Side-chain preferences of a minibinder against a bacterial deaminase-reductase domain protein

The target is a bacterial bifunctional deaminase-reductase C-terminal domain-containing protein.

Target sequence: MRELTYYVAVSLDGRISGPGDDYSAFPVEGDHIEMIKSEYRDTLPTVGLQMLGLTADGSRFDTTLMGWNTYAAGLEHTRDPYPHTRQYVFSRTRGPDDVPGGITLTDEDPVDVVRRLKKEEGTGIWLCGGGLLASALVDEIDRLVLKVNPIVLQEGTPLFAAPYAPHTFRLERSTPYRSGVMVNEYVRA

Starting binder sequence: MSYEEAFAEAILSFVFNKYESFSLGRLKKLLDAGEEKVPEEDKEKYREKKKKALKIFRENFPDKPDR

This is the structural model for those sequences.
């Protein structure tokens, strides 16, 4: 079955963004950048792929899941960030007219959508964020790939945003980079 | 730093930082800063990539500001 992977940059104190979905504190310099280009190309915005002369082939991820706030954070840049993937945006308050025709906006239970997607043929499913959607899908997440950045934000969107409930994962691989980024890959225990 | 690495860092800084302006001017500022990191013998190769990236932006986003 296809895997659901939560692949995201995170601070030392467990934040995926600053307040108001501000990602500017996460540096994009260092030796981990080549790893991102080579291993996680499917997660690059389409304009970045074009400028870099890269083609995303869907070999790691062919589907992208976003909560509305995660999607909306990029609207000043583009309304269609990952057209090389099937894109789902989850919202109970927005309608299909709030996204381009190639994006699925839905108010379905994310668990039901993910379970249906896992039964289809395809490669990986990328959970882009945010913390509320990640918490709603916590029992469906097969893999966490955390780009741990050497930054403390103290405030901002948490990696998971739900009441206390422990969910155990097992470390599969940890790769330190000279930039200070550490990529930790966890699988469900 | 290789010219390819400096270029990739500039492009990824541009597309990942959604709180900064999405403009030709900002893209150029990031690419110019990256050029300073490139050894002199490789700056011409870097400039060719910079020119192409700026062209891609103008063609795909003609309504965005030039700032």
């Amino acid at each position: 079955m296809r895997e659901l992977t939560y692949y995201v940059a995170v601070s030392l104190d467990g934040r995926i963004s600053g307040p108001g979905d501000d990602y500017s504190a996460f540096p994009v310099e260092g030796d981990h950048i080549e790893m991102i280009k080579s291993e996680y190309r499917d997660t690059l915005p389409t304009v970045g792929l074009q400028m870099l002369g890269l083609t995303a082939d869907g070999s790691r991820f062919d589907t992208t899941l976003m909560g509305w706030n995660t999607y909306a954070a990029g609207l000043e840049h583009t309304r269609d960030p990952y057209p090389h993937t099937r894109q789902y945006v989850f919202s109970r308050t927005r309608g299909p007219d709030d996204v381009p025709g190639g994006i699925t906006l839905t108010d379905e239970d994310p668990v039901d959508v993910v379970r249906r997607l896992k039964k289809e043929e395809g490669t990986g499913i990328w959970l882009c964020g945010g913390g509320l959607l990640a918490s709603a899908l916590v029992d469906e997440i097969d893999r966490l790939v955390l780009k741990v950045n050497p930054i403390v934000l103290q405030e901002g969107t948490p990696l998971f945003a739900a009441p206390y409930a422990p969910h155990t994962f097992r470390l599969e691989r940890s790769t330190p980079y000279r930039s200070g980024v550490m990529v930790n890959e966890y699988v469900r225990a | 730093m290789s010219y390819e690495e400096a270029f990739a860092e500039a492009i990824l800084s541009f597309v990942f930082n959604k709180y900064e302006s999405f403009s030709l001017g900002r893209l150029k500022k990031l690419l110019d800063a990256g050029e300073e990191k490139v050894p002199e013998e490789d700056k011409e190769k870097y400039r060719e990539k910079k020119k192409k990236a700026l062209k891609i932006f103008r063609e795909n986003f003609p309504d965005k500001p030039d700032r």

All structures, and all gains, losses and neutral effects described here, are computational estimates rather than measurements.

The first candidate introduces A8->V/I56->T into the starting binder, which serves as the template, and predicted affinity declines. In the first helix, V8 keeps alanine's contact with target K37 and also reaches target L52. In the third, T56 gives up isoleucine's packing against target Q50 and M51. The smaller, more polar threonine is a plausible cause, although neither mutation is tested alone.

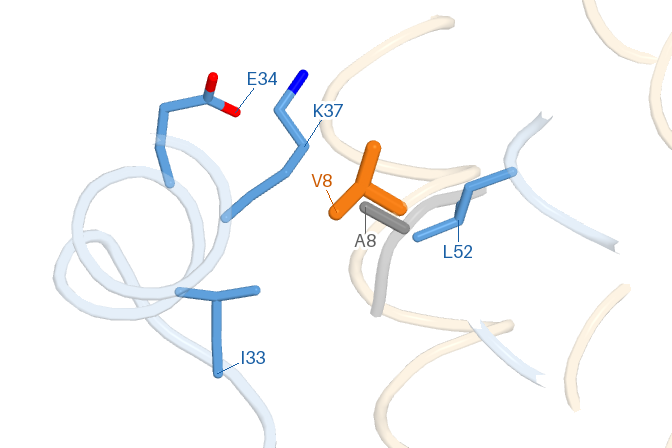
Binder A8->V beside target I33, E34, K37 and L52, with the old side chain gray, the new one orange and target residues blue. The close-ups each come from a single predicted structure, whose polar contacts are dashed; the text counts only contacts that most of the models share.

When A8->L/L12->A/F16->R/F22->W is introduced into the template, predicted binding is greatly weakened. No reliable bound arrangement emerges, so the new contacts are unknown. In the template, L12 rests on target I33, L44 and L52, F16 on target V28, L44 and P45, and loop residue F22 on target H77. Shortening L12 and placing a charge at position 16 probably strips much of the cover from a hydrophobic patch.

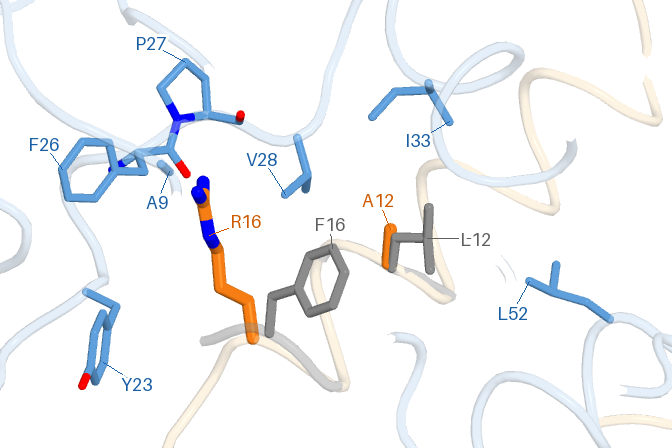
Binder F16->R and L12->A, laid onto the template's pose, near target F26, V28, I33 and L52.

With E5->H/E9->G/I11->L/A53->G on the binder, predicted binding is far down, and the complex cannot be modelled with confidence. The template's E9 hydrogen-bonds to the backbone of target G30, I11 lies against target M51 and L52, and A53 also meets that methionine. Glycine removes side-chain contacts and tends to destabilize helices, so both interface and fold may suffer.

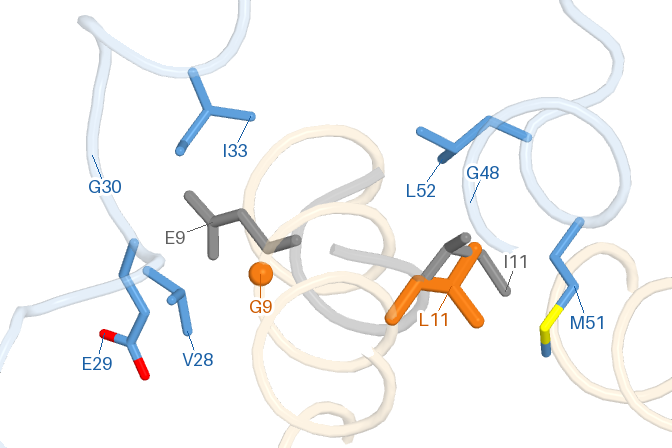
Binder I11->L and E9->G near target E29, G30, M51 and L52.

The predicted affinity of L12->W/F16->M/F22->T/L27->Y falls below the template's. W12 keeps target I33 and L44 and reaches target V28 and I36, but leaves target L52. M16 retains only target V28, T22 has no lasting hold on target H77, and Y27 meets target M51 as leucine did. The larger tryptophan apparently cannot make up for losing the aromatic rings at positions 16 and 22.

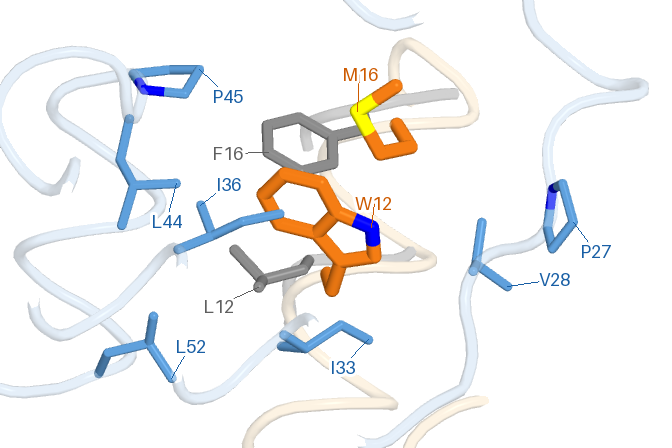
Binder L12->W and F16->M among target V28, I33, I36, L44 and P45.

Introducing I11->M/S13->I/I56->P/N60->Y sharply weakens predicted binding, and leaves the binder's placement uncertain. In the template, S13 and N60 only graze the target, whereas I11 and I56 both press on target M51. Proline lacks the amide hydrogen needed within a helix, so distortion of the third helix is one likely contributor.

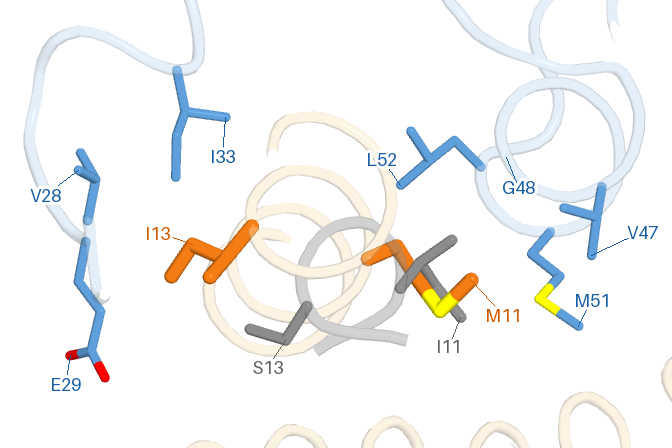
Binder I11->M and S13->I near target V28, I33, M51 and L52.

S13->N/V15->F puts predicted binding above the template's. N13, like serine, only brushes target V28. F15 keeps valine's contacts with target P45 and G48 and extends to target V47 and M51, while binder N60 gains target V47 and binder F16 loses target P45. Glycine has no side chain, so target G48 plausibly leaves room for a ring among nonpolar neighbours. The contacts point to F15, though the pair is not separated. This candidate becomes the template.

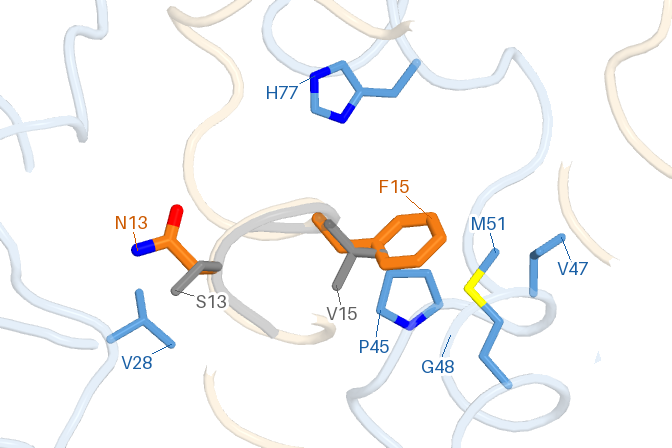
Binder V15->F and S13->N with target V28, P45, V47, G48 and M51.

For F7->Y/N13->T/F14->L/I56->H, predicted affinity declines steeply. Y7 retains packing on target M51 and L52 and hydrogen-bonds to that methionine's backbone, while H56 retains target Q50 and M51 and hydrogen-bonds to the glutamine. T13 settles against target V28, and position 14 stays peripheral. Elsewhere, binder E9 loses its bond to target G30 and binder N17 leaves target S24. The new hydrogen bonds may not repay the cost of burying polar groups around target M51.

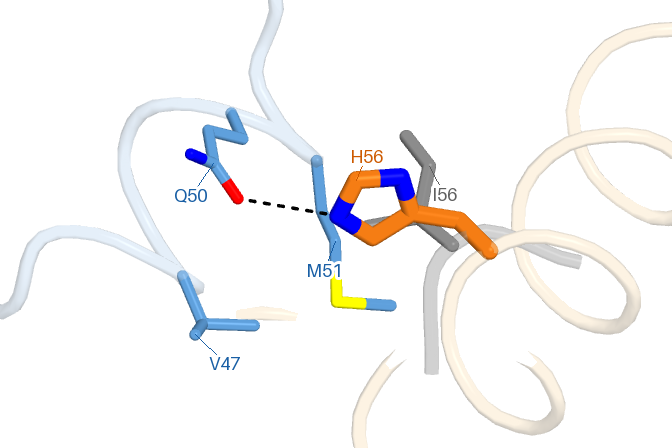
Binder I56->H beside target V47, Q50 and M51.

When the template receives L12->I/N17->K/E20->D/F61->L, binding is predicted to be much weaker. The template's L12 spans target V28, I33 and L44, but I12 reaches only the isoleucine, and binder F16 also leaves target L44. K17 adds a hydrogen bond to the backbone of target S24, D20 remains marginal, and L61 still meets target V47. Binder N60 and K64 lose their bonds to target Q50 and E76. The changes at position 12 suggest that shape matters as well as hydrophobicity.

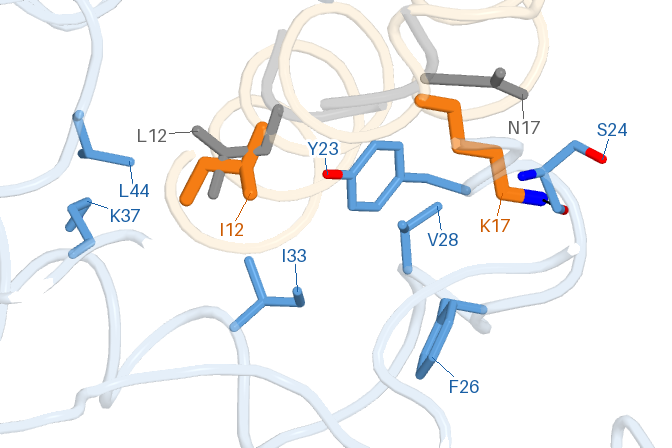
Binder L12->I and N17->K near target S24, V28, I33 and L44.

With I11->L/I56->L, predicted binding is far below the template's. Both leucines keep the isoleucines' partners, target M51 and L52 for position 11 and target Q50 and M51 for position 56. However, binder L27 loses target M51, and binder N60 loses its hydrogen bond to target Q50. These shifts hardly explain so large a drop, though moving the side-chain branch may disturb a close fit around the methionine.

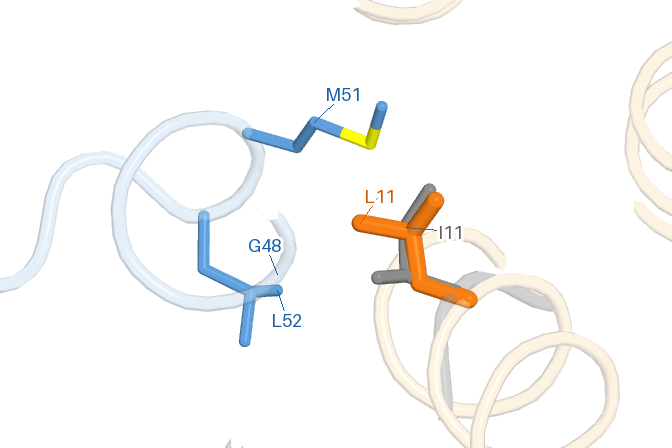
Binder I11->L beside target G48, M51 and L52.

Predicted affinity for L12->R/F16->Y shows a large decline. R12 hydrogen-bonds to the backbone of target V28 and still touches target I33, but gives up packing on target V28 and L44. Y16 only skims those two residues, which phenylalanine covered. Both mutations bring polar groups to a hydrophobic patch, and probably leave it less well buried.

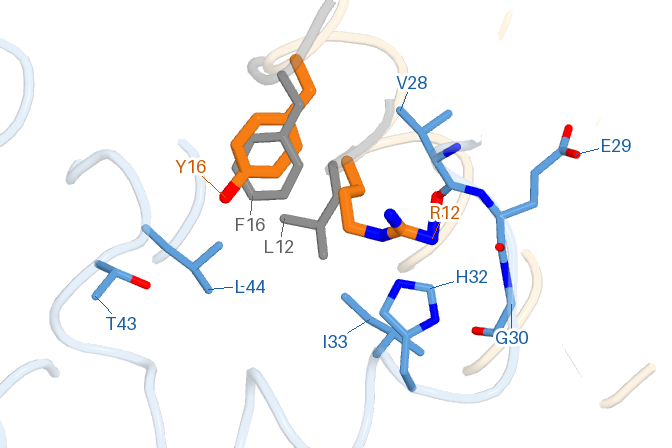
Binder L12->R and F16->Y near target V28, I33, T43 and L44.

When E5->Q/A8->D/Y19->K/F61->Y enters the template, predicted binding improves. In the first helix, D8 turns alanine's simple contact with target K37 into a salt bridge and reaches target L52, despite lying near the like charge of target E34. Q5 barely meets target G30, but removes a negative charge near an acidic stretch. K19 keeps its contact with target D22, now with a complementary charge, and Y61 stays on target V47. Better charge matching is a reasonable inference, though no single mutation can be credited. All four are carried into the new template.

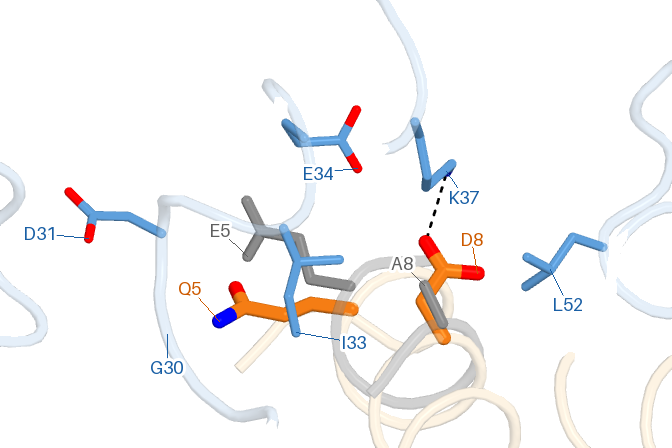
Binder A8->D and E5->Q near target G30, E34, K37 and L52.

K19->S/E20->T leaves predicted binding about level with the template's. In this binder loop, S19 replaces lysine's packing on target D22 with a hydrogen bond. T20 barely reaches target H77, with which E20 made a backbone hydrogen bond. The exchanges may offset one another, and a positive charge at position 19 appears dispensable. The template is retained.

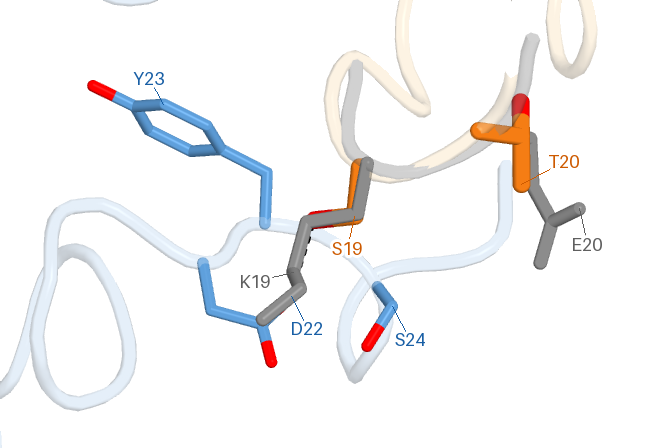
Binder K19->S and E20->T beside target D22, Y23 and S24.

The predicted affinity of E9->A/L27->F is lower than the template's. A9 still touches target E29 but cannot hydrogen-bond to the backbone of target G30. In the second helix, F27 keeps leucine's contact with target M51, while binder F7 loses target M51 and L52, perhaps crowded out by the new ring. Binder K37 gains a salt bridge with target E29, which is apparently too little compensation.

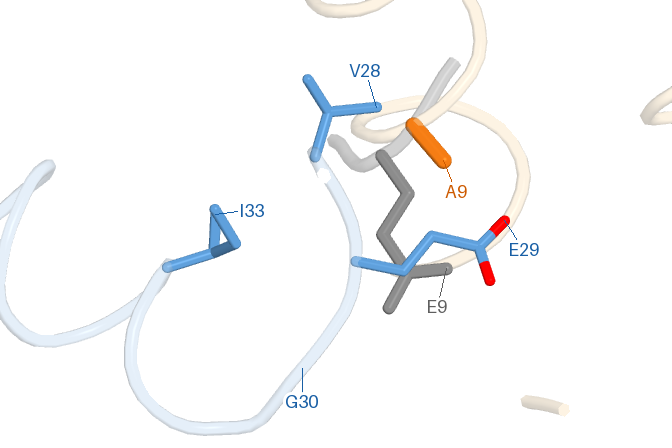
Binder E9->A near target V28, E29, G30 and I33.

Introducing E20->Y/Y61->M weakens predicted binding. Y20 loses the backbone hydrogen bond with target H77 and only grazes target E76. M61 makes no stable contact where tyrosine rested on target V47, and nearby binder K64 loses its bond to the backbone of target E76. A ring at position 61 may help hold this terminal loop against the target.

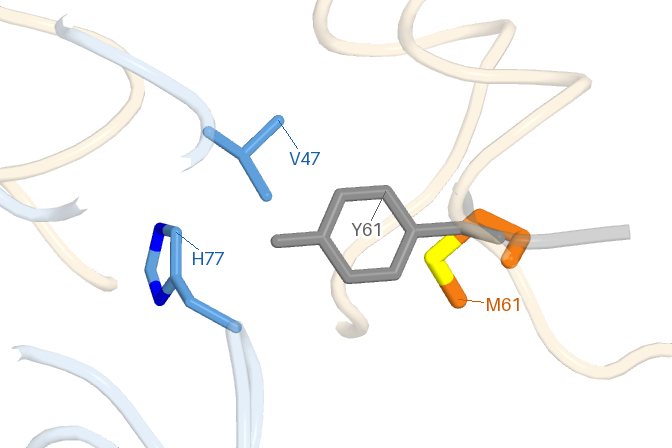
Binder Y61->M near target V47 and H77.

With Q5->L/D8->N/F15->Y/I56->L on the binder, predicted binding drops sharply. L5 stays peripheral, and N8 trades the salt bridge with target K37 for a hydrogen bond to target E34. Y15 keeps all of phenylalanine's partners but brings a hydroxyl into nonpolar surroundings. L56 keeps target Q50 and M51, yet binder N60 again loses its bond to that glutamine, as in the earlier candidate containing I56->L. Any of the last three mutations could contribute.

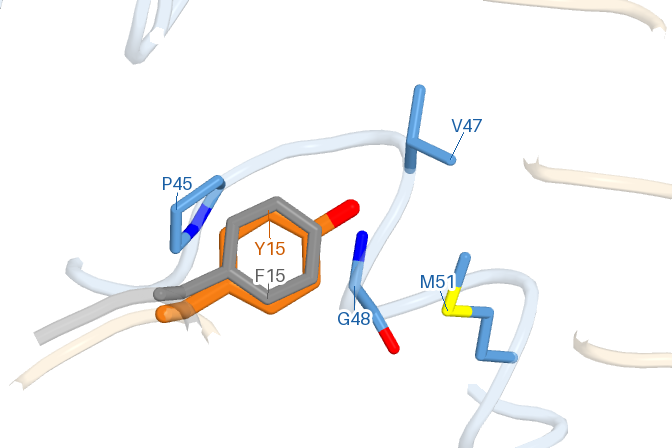
Binder F15->Y against target P45, V47, G48 and M51.

For L12->D/I56->V, predicted affinity falls far below the template's. D12 forms a salt bridge with target K37 but abandons target V28, I33 and L44. Binder D8 loses its packing on that lysine, and binder F7 leaves target M51 and L52. V56 keeps isoleucine's partners. The new ion pair seems a poor exchange for hydrophobic packing at position 12.

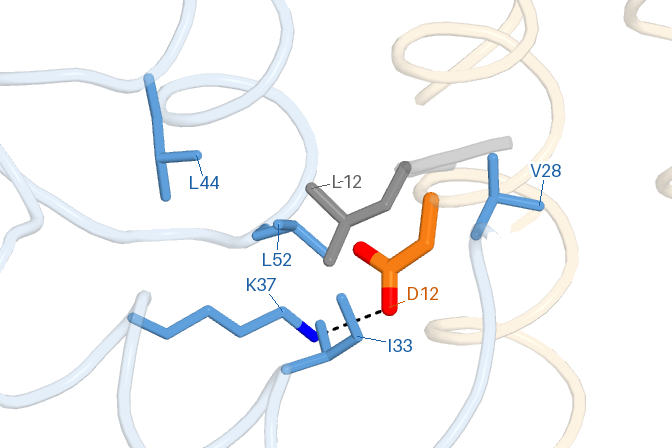
Binder L12->D among target V28, I33, K37, L44 and L52.

The best design overall combines E5->Q/A8->D/S13->N/V15->F/Y19->K/F61->Y. It is predicted to bind better than the starting design, and its interface is modelled with confidence.

Final binder sequence: MSYEQAFDEAILNFFFNKKESFSLGRLKKLLDAGEEKVPEEDKEKYREKKKKALKIFRENYPDKPDR

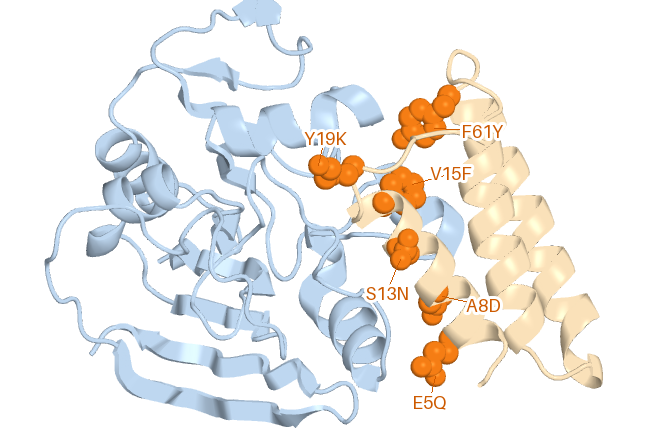
The final complex, with the target pale blue, the binder pale orange and the side chains that differ from the start as orange spheres.

The predictions favor a binder that covers two neighbouring hydrophobic areas with closely fitted side chains, although every mutation was assessed in combination with others. Target V28, I33 and L44 are best served by binder L12 and F16, and every candidate replacing either fares worse. Target M51 is surrounded by binder F7, I11, F15, L27, A53, I56 and F57. Here the predictions favor isoleucine at positions 11 and 56, and phenylalanine at position 15 over target P45, V47 and G48. An aromatic residue at binder position 61 suits target V47.

Polar groups are favored around the rim, with binder D8 opposite target K37, binder E9 at the backbone of target G30, binder N60 at target Q50 and binder K64 at the backbone of target E76. Binder position 19 appears to accept lysine or serine beside target D22. The predictions disfavor charges or hydroxyls on the hydrophobic areas, larger rings at binder position 27, glycine or proline within the helices, and new polar bonds gained at the expense of packing. Even exchanging leucine and isoleucine in the central positions appears costly.